Substitutions in a minibinder against an LPD7 domain-containing protein

The surface covered by the binder centred on one helix of the target, an LPD7 domain-containing protein from Enterobacteriaceae. That helix ran from a histidine and two aspartates, through a hydrophobic middle, to an arginine, with a short strand on one side and a histidine-bearing patch on the other.

Target sequence, possibly a single domain of the protein: MKKEKYKQQLVEQIGFNRTFNAITSHDRDDVAVMASARHGVKPRLLKDGTVIFERDGKPVAADRGHIVLTESNGIDKEKTADLAIALTIAGKAKSVRVDGDGEFKELCCNRIVDAAVNHNHPVAQGITFTDAAQQAYAQNEKHRLIREQNNSKNEMQLRSESDDKFNPSKME

Starting binder, 67 residues: MKIDFSELDEELDELFRENPEITPESQETVRELQRRIYRKYRKKGMTPKDIVERLRKLLKEADFVKN

The predicted pose of the binder on its target:
Amino acid sequence: MKKEKYKQQLVEQIGFNRTFNAITSHDRDDVAVMASARHGVKPRLLKDGTVIFERDGKPVAADRGHIVLTESNGIDKEKTADLAIALTIAGKAKSVRVDGDGEFKELCCNRIVDAAVNHNHPVAQGITFTDAAQQAYAQNEKHRLIREQNNSKNEMQLRSESDDKFNPSKME
Amino acid sequence: MKIDFSELDEELDELFRENPEITPESQETVRELQRRIYRKYRKKGMTPKDIVERLRKLLKEADFVKN
């Protein structure tokens, strides 16, 4: 795929479902303020209700009920993915489709799965992927992480049973 | 009508002290946005504390609160 098409695919949307809250500008304002605080972006409201998020004077994302990402410099895929995930979770999305190259798709899927499994984020736990390959990948990654989590718990539990017992969860 | 932002600015200053990773540039943007939100919602009974507390909760949620 040519470089120009690759760049255009990176600006493709991460969609989220806003049907239950799509009409509340209050939630969109709060999400925009959070993105400004956590990700250093500046929101700009357009006349049609679109919010453009800028970094260093360049648009890096847009929200029109779907998140559209732009390539800001090609080497900052992690910051772009982090912003997209933050906007998606804060916007309470029910479903997601990640578009872009394979590396970006994996990165975004991995971030959502990590939030759901390792951070127990309730919004992330409720996200499904509308693309079948992404959904299958995400489910496999969730199962793998849950197995790793269970193995680590079992190993820690075996070790901690030999330690002196100050454990607040065991107080009654 | 002239809106007094002094209480909102004080609540935001406290938030910024709690979150030192927020850069001065981002603080300026957050202040501008929170003033716009306050202007929109103050007649509906939202106080500066209400507005800043909502942001505080979102920032904590963005740190993947372990509940």
């Amino acid at each position: 795929m040519k470089k120009e098409k690759y760049k255009q695919q990176l600006v493709e949307q991460i969609g989220f479902n806003r049907t239950f809250n799509a009409i509340t500008s209050h939630d969109r304002d709060d999400v925009a303020v959070m993105a400004s605080a956590r990700h250093g972006v500046k929101p700009r409201l357009l006349k049609d209700g679109t919010v453009i998020f800028e970094r260093d004077g360049k648009p890096v994302a847009a929200d029109r009920g779907h998140i559209v990402l732009t390539e800001s410099n090609g080497i900052d895929k992690e910051k772009t993915a982090d912003l997209a995930i933050a906007l998606t979770i804060a916007g309470k999305a029910k479903s997601v489709r990640v578009d872009g190259d394979g590396e970006f798709k994996e990165l975004c899927c991995n971030r959502i799965v990590d939030a759901a499994v390792n951070h127990n984020h309730p919004v992330a736990q409720g996200i499904t992927f509308t693309d079948a390959a992404q959904q299958a990948y995400a489910q496999n990654e969730k199962h793998r992480l849950i197995r790793e989590q269970n193995n680590s718990k079992n190993e820690m539990q075996l070790r901690s049973e030999s330690d002196d017992k100050f454990n607040p969860s065991k107080m009654e | 009508m002239k809106i007094d932002f002094s209480e909102l600015d004080e609540e935001l200053d406290e938030l910024f002290r709690e979150n030192p990773e927020i850069t001065p540039e981002s603080q300026e943007t957050v202040r501008e946005l929170q003033r716009r939100i306050y202007r929109k919602y103050r007649k509906k009974g939202m106080t500066p504390k209400d507005i800043v507390e909502r942001l505080r909760k979102l920032l904590k949620e963005a740190d993947f609160v372990k509940n």

All structures and effects on binding described here came from computation, not experiment.

At the start, the binder's second helix laid Val30 and Leu33 against target Val33 and paired Lys40 with target Asp29. Its third helix brought Arg54 to target Asp30, Leu55 and Leu58 to target Met34, and Asp63 to target Arg38. Each variant was made from, and compared with, the best design so far, called the template.

1. Together, p.Tyr41His and p.Arg54Met were predicted to destabilize the complex. Binder Tyr41, in helix 2, and Arg54, in helix 3, had both rested against target His26, and the arginine had also hydrogen-bonded to it and formed a salt bridge with target Asp30. Neither replacement held a steady contact. Methionine has no charge to offer an aspartate, and new polar contacts elsewhere apparently did not compensate.

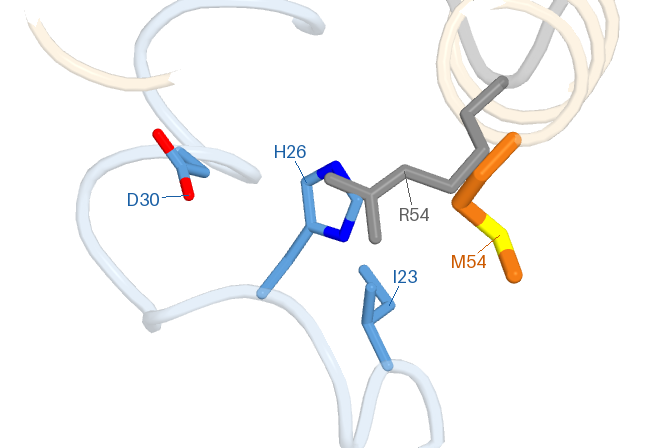
The p.Arg54Met site beside target Ile23, His26 and Asp30, with the old side chain gray, the new one orange and target residues blue. Throughout, dashed lines are the polar contacts of just the one model drawn; the text goes by what most predictions agree on, which may be fewer bonds.

2. The pair p.Tyr41Trp and p.Leu58Pro seemed to diminish predicted affinity sharply. Binder Tyr41 had touched target His26, and Leu58 had covered target Asp30 and Met34, but the variant could not be placed reliably. Proline may have removed useful packing or distorted helix 3 at this point, although the bulky tryptophan could also have been responsible.

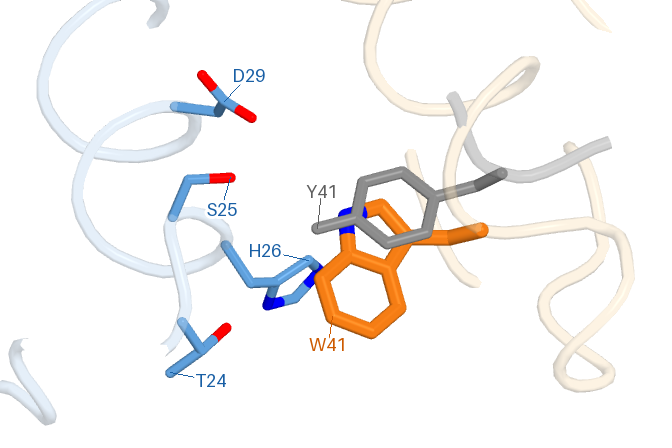
The p.Tyr41Trp site with target Thr24, Ser25, His26 and Asp29.

3. Introducing p.Leu58Glu and p.Phe64Leu lowered the binder's computed affinity. Binder Glu58 gained a salt bridge to target Lys92, but put a negative charge near target Asp30, where leucine had simply packed. In the binder's terminal loop, Phe64 had reached target Ile89, Ala115, His119 and His121; the smaller leucine lay against target Met34 and Arg38 instead, and the binder shifted. Both repulsion and loss of the aromatic ring were plausible costs.

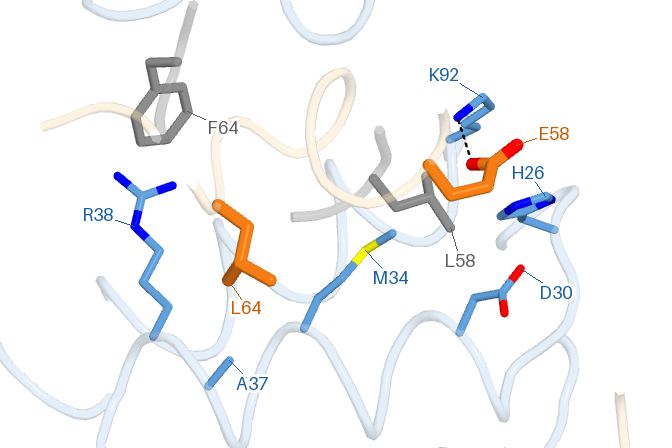
The p.Leu58Glu and p.Phe64Leu sites near target Asp30, Met34, Arg38 and Lys92, with the old binder superposed on the new pose.

4. As for p.Glu61Asp with p.Phe64Tyr, the binder ended up binding better in the model. Binder Glu61, late in helix 3, had only grazed target His121, whereas the shorter aspartate settled against it with a backbone hydrogen bond. Binder Tyr64 kept the contacts with target His119 and His121, though not Ile89 and Ala115, and binder Asn19 gained a hydrogen bond to target Arg38. A closer fit around the histidine may have explained the gain. Both substitutions were carried forward in the new template.

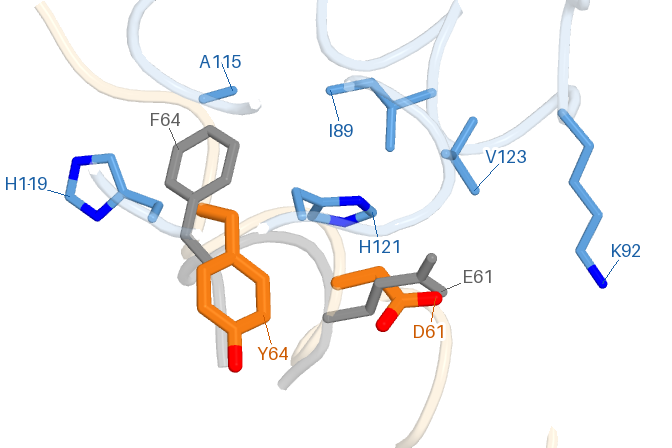
The p.Glu61Asp and p.Phe64Tyr sites with target Ile89, Ala115, His119 and His121.

5. When the binder underwent p.Leu33Ala, its complex was predicted to form far less readily. Binder Leu33 had extended from helix 2 to both Val33 on the target's helix and Pro43 on its strand. With alanine, no dependable binding mode emerged, probably because a methyl group was too short to fill that hydrophobic space.

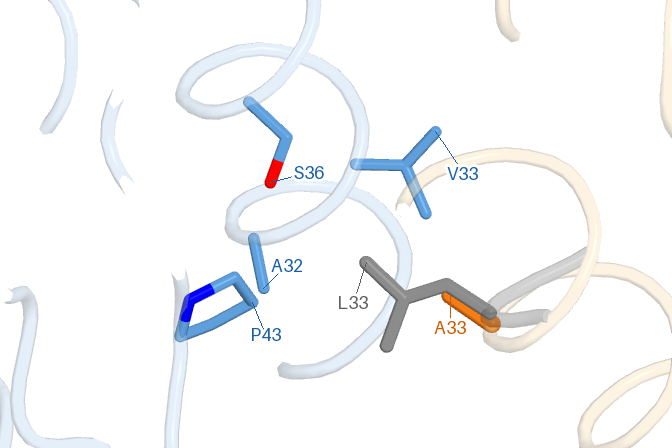
The p.Leu33Ala variant superposed on the earlier pose, beside target Ala32, Val33, Ser36 and Pro43.

6. Carrying p.Arg54Gln, the design was expected to be a much weaker binder than the template. Binder Arg54 had formed a salt bridge with target Asp30, and with glutamine the arrangement of the complex became uncertain. Glutamine can hydrogen-bond but is shorter and neutral, so this single change suggested that charge, reach or both mattered.

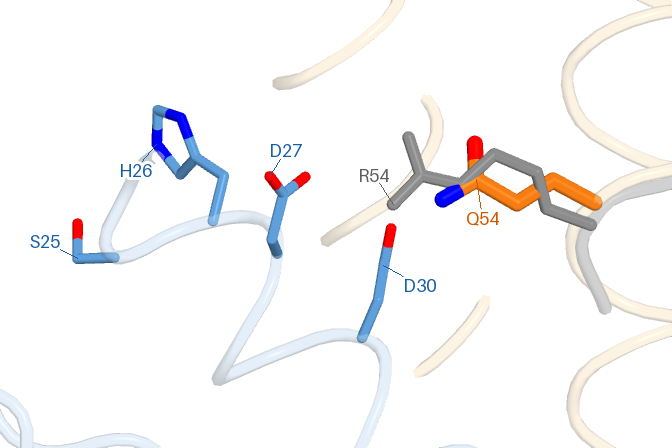
The p.Arg54Gln site with target His26, Asp27 and Asp30.

7. The combination of p.Asp63Ser and p.Tyr64Phe left the predicted stability of the complex about unchanged. Binder Ser63 only brushed target Arg38, where aspartate had made a salt bridge, but neighbouring binder Ala62 picked up packing and a backbone hydrogen bond to that arginine. Binder Phe64 recovered target Ile89 and Ala115. Gains and losses apparently balanced, suggesting that this salt bridge was dispensable in this setting. The template was retained.

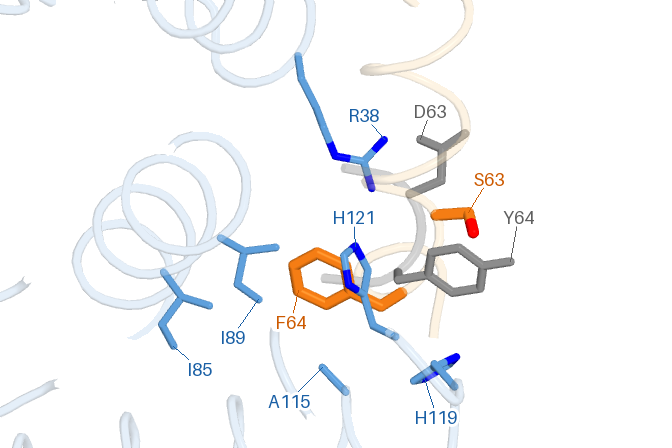
The p.Asp63Ser and p.Tyr64Phe sites with target Arg38, Ile89, Ala115, His119 and His121.

8. Pairing p.Leu59Gln with p.Lys66Arg appeared to reduce modelled affinity greatly. In the template, Leu59 of helix 3 lay against target Met34 and Arg38, while Lys66, in the binder's tail, had no lasting partner on the target. The variant found no convincing placement. Making the leucine polar was the likelier cause, although this pair did not separate the two changes.

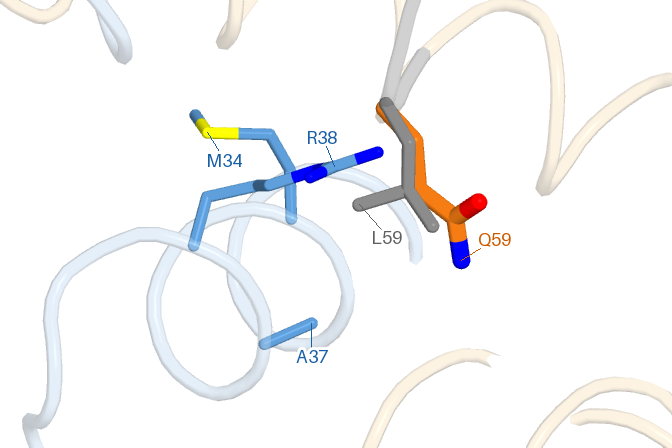
The p.Leu59Gln site with target Met34, Ala37 and Arg38.

9. Introducing p.Leu33Asp and p.Arg54Gln lowered predicted affinity severely. Binder Asp33 gave up the leucine's contacts with target Val33 and Pro43 and sat near the like-charged target Asp30, which had also lost its salt bridge to binder position 54. The binder moved, and its Ser26 let go of the backbone of target Ser36. Adding an acid while removing a base presumably suited this acidic stretch poorly, despite a new bridge from binder Asp61 to target Lys92.

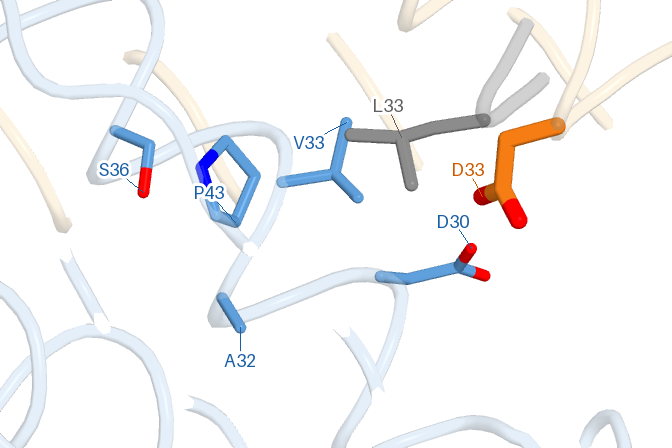
The p.Leu33Asp site with target Asp30, Val33 and Pro43.

10. With p.Leu59Gln alone, the binder ended up binding far worse in the calculation. Again it could not be positioned with confidence, so the tail substitution in variant 8 had not been needed for the loss. Target Met34 and the aliphatic stem of target Arg38 probably favoured the binder's leucine over an amide that would need hydrogen-bonding partners.

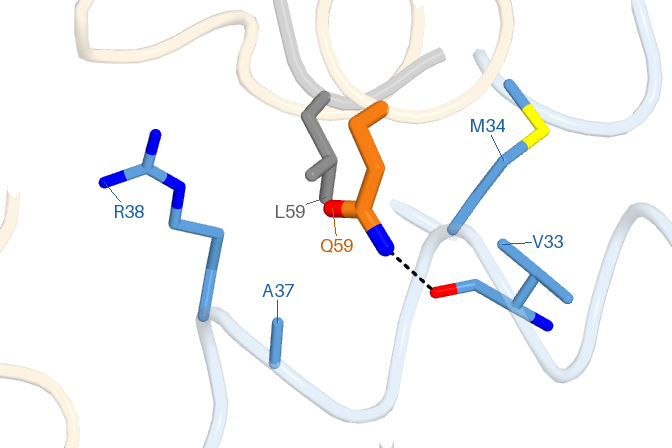
The p.Leu59Gln site with target Val33, Met34, Ala37 and Arg38.

11. After p.Leu59Pro and p.Asn67Ile, the complex was expected to form much less readily. The binder's terminal Asn67 had made no persistent target contact, so suspicion fell on the loss of Leu59 from its seat on target Met34 and Arg38. No reliable geometry was obtained, but proline lacks leucine's reach and may also have disturbed this turn of helix 3.

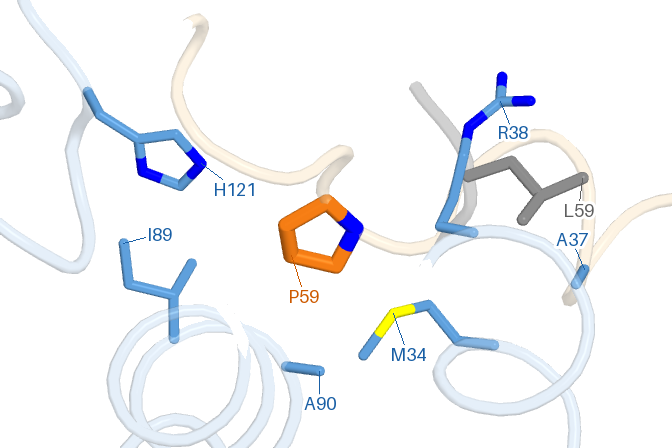
The p.Leu59Pro site near target Met34, Ala37 and Arg38, with the variant superposed on the earlier pose.

12. Carrying p.Arg54Ala and p.Asp61Glu, the design was predicted to be a far weaker binder than the template. Alanine could not maintain the salt bridge to target Asp30, and the return to glutamate removed the aspartate that had fitted against target His121. The binding mode was left unresolved. The result agreed with the other replacements of binder Arg54, without showing how much the reversion contributed.

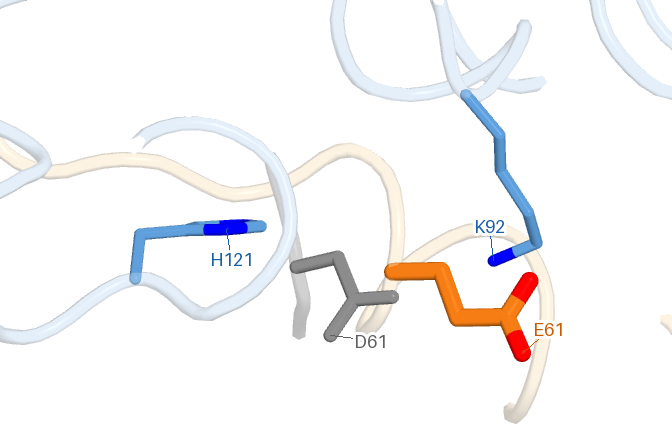
The p.Asp61Glu site with target Lys92 and His121.

13. The computed outcome of p.Lys40Tyr with p.Leu58Val was a strongly destabilized complex. Binder Tyr40, in helix 2, lost the lysine's salt bridge to target Asp29 and found nothing steady in its place. Binder Val58 still met target Met34, now with Val31 and Ala35 rather than Asp30, while helix 2 lost contacts with target Val33, Ser36 and Ala37. Either the missing charge or the β-branched valine, a poorer helix former, could have loosened the fit.

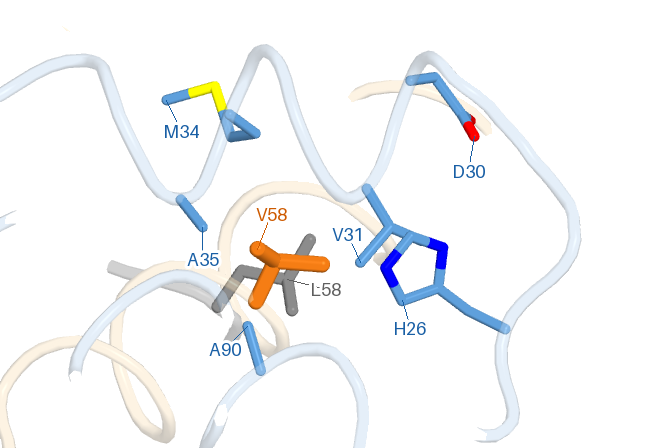
The p.Leu58Val site with target Asp30, Val31, Met34 and Ala35.

14. The substitution p.Ile22Ala seemed to diminish predicted affinity. Binder Ile22, in the loop before helix 2, had leaned on target Ala37; alanine made only glancing contact with target Gly40. The binder shifted, its Ser26 exchanged the backbone of target Ser36 for that of Val41, and salt bridges to target Asp29 and Arg38 were lost. The larger side chain probably helped hold the binder in register.

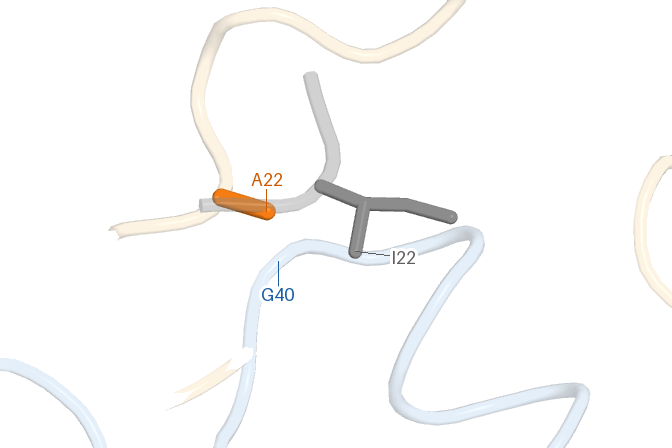
The p.Ile22Ala site near target Gly40, with the old binder superposed on the new pose.

15. Introducing p.Val30Glu and p.Leu33Phe cut modelled affinity steeply. These neighbours on the binder's helix 2 had together covered target Val33, Ser36, Ala37 and Pro43, and the variant had no trustworthy orientation on the target. Burying a carboxylate on that largely nonpolar surface would be costly, and the phenyl ring may have crowded it, but their effects could not be separated.

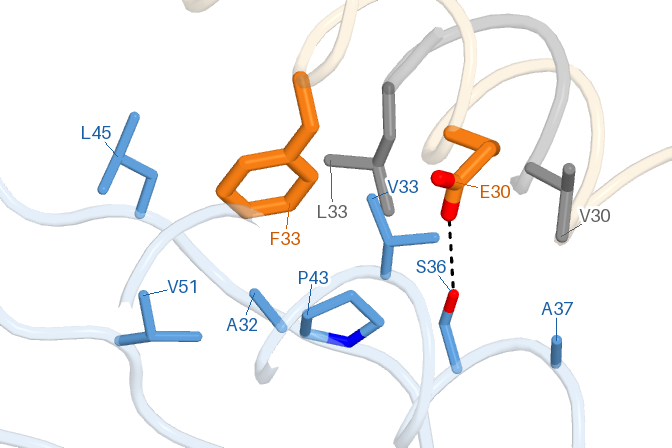
The p.Val30Glu and p.Leu33Phe sites with target Val33, Ser36, Ala37 and Pro43.

16. As for p.Val30Ile with p.Asp63Ala, predicted binding ended up far worse. Binder Val30 had sat against target Val33, Ser36 and Ala37, and Asp63 had paired with target Arg38; the variant gave no well-defined complex. Since variant 7 had tolerated losing that salt bridge, isoleucine's extra carbon may have been too much for a snug site. Alanine is not serine, however, and that variant had a second change too, so the attribution remained tentative.

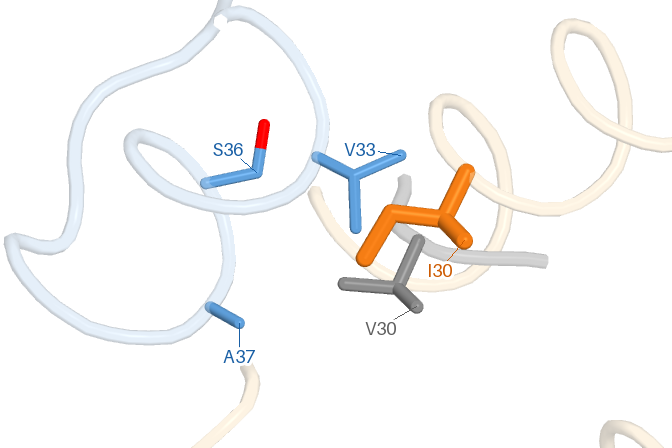
The p.Val30Ile site with target Val33, Ser36 and Ala37.

17. When the binder underwent p.Leu55Pro, its complex was predicted to form more readily. Proline, in helix 3, touched target Val33 as leucine had. Elsewhere, binder Arg54 gained packing against target Asp30, and binder Leu59 and Tyr64 made backbone hydrogen bonds to target Arg38 and His119, respectively, while binder Asn19 lost its bond to target Arg38. Proline usually strains a helix, and its own contact did not explain the gain; a small adjustment of the helix may have seated its neighbours better. This variant became the template.

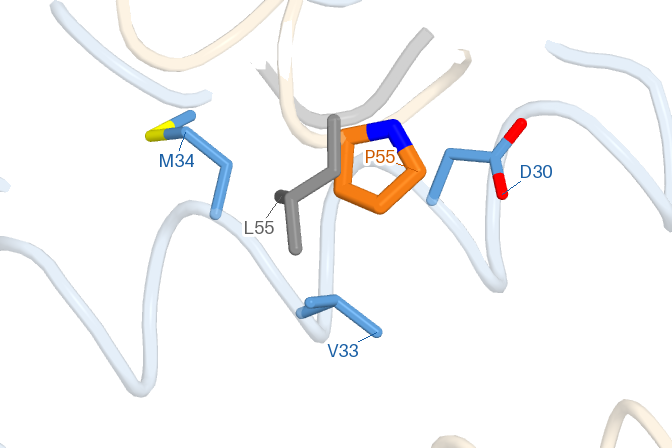
The p.Leu55Pro site with target Asp30, Val33 and Met34.

18. Carrying p.Thr29Ala and p.Gln34Leu, the design was computed to be a much weaker binder than the template. In the binder's helix 2, Ala29 lost the threonine's contact with target Lys42, while Leu34 touched target Val33 as glutamine had. Losing that hold on the target's strand may have mattered, but the contacts hardly accounted for so large a drop.

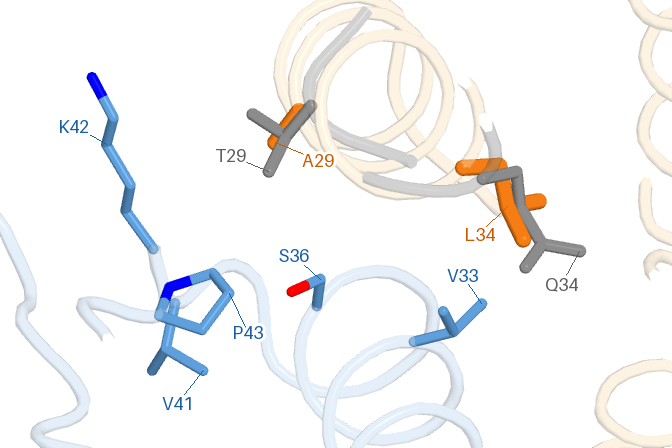
The p.Thr29Ala and p.Gln34Leu sites with target Val33, Lys42 and Pro43.

19. The predicted effect of p.Ser26Leu was to destabilize the complex greatly. Binder Ser26, early in helix 2, had hydrogen-bonded to the backbone of target Ser36. Leucine instead contacted target Val33, Ala37 and Pro43, while binder Val30 lost touch with target Ser36 and Ala37. The added hydrophobic surface apparently could not repay the loss of a hydrogen bond and the disturbance of a neighbour's packing.

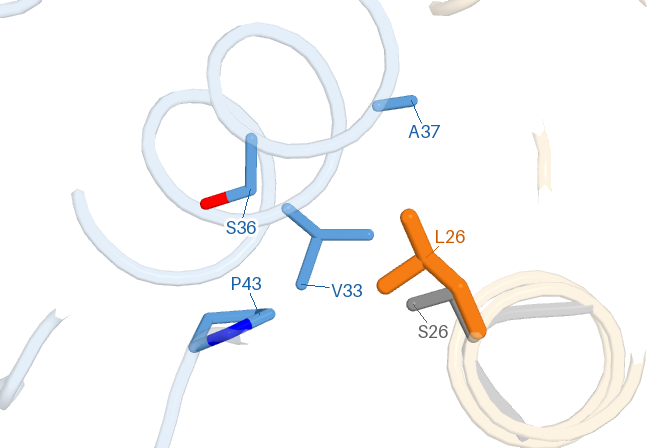
The p.Ser26Leu site near target Val33, Ser36, Ala37 and Pro43, with the old binder superposed on the new pose.

The best design was variant 17, which combined p.Leu55Pro with p.Glu61Asp and p.Phe64Tyr. Its interface was modelled with confidence, and it was predicted to bind far better than the starting design.

Final sequence: MKIDFSELDEELDELFRENPEITPESQETVRELQRRIYRKYRKKGMTPKDIVERPRKLLKDADYVKN

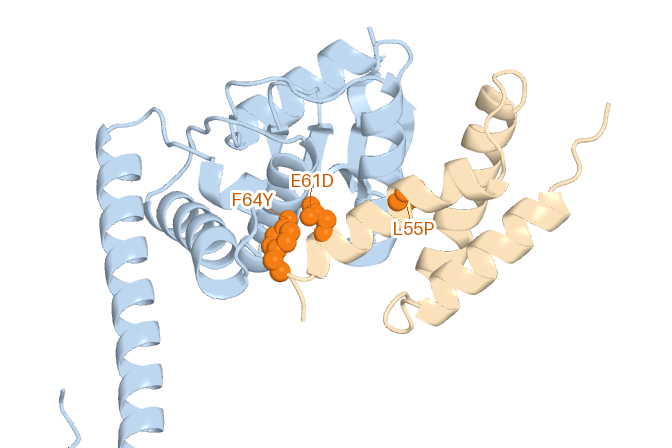
The whole final complex, with the target pale blue, the binder pale orange and the side chains from p.Leu55Pro, p.Glu61Asp and p.Phe64Tyr as orange spheres.

Overall, the predictions favoured closely fitted aliphatic side chains over target Val33, Met34, Ala37 and Pro43. The evidence was clearest for binder Leu33, Leu59 and Ile22, each tested alone, and came from paired changes for Val30 and Leu58. Around that core, they favoured a small hydrogen-bonding residue at binder position 26 and arginine at 54, facing target His26 and Asp30. Binder Lys40, opposite target Asp29, and the binder's Thr29 and Gln34 also seemed worth keeping, though none was tested singly.

Near target His119 and His121, the preferred binder combination was aspartate at 61 and an aromatic ring at 64. Proline was favoured at binder position 55, but variants carrying it at 58 or 59 fared badly. The predictions argued against shrinking the core side chains at binder positions 22 and 33, making 59 polar, adding bulk at 26 and perhaps 30, or bringing negative charge close to target Asp30.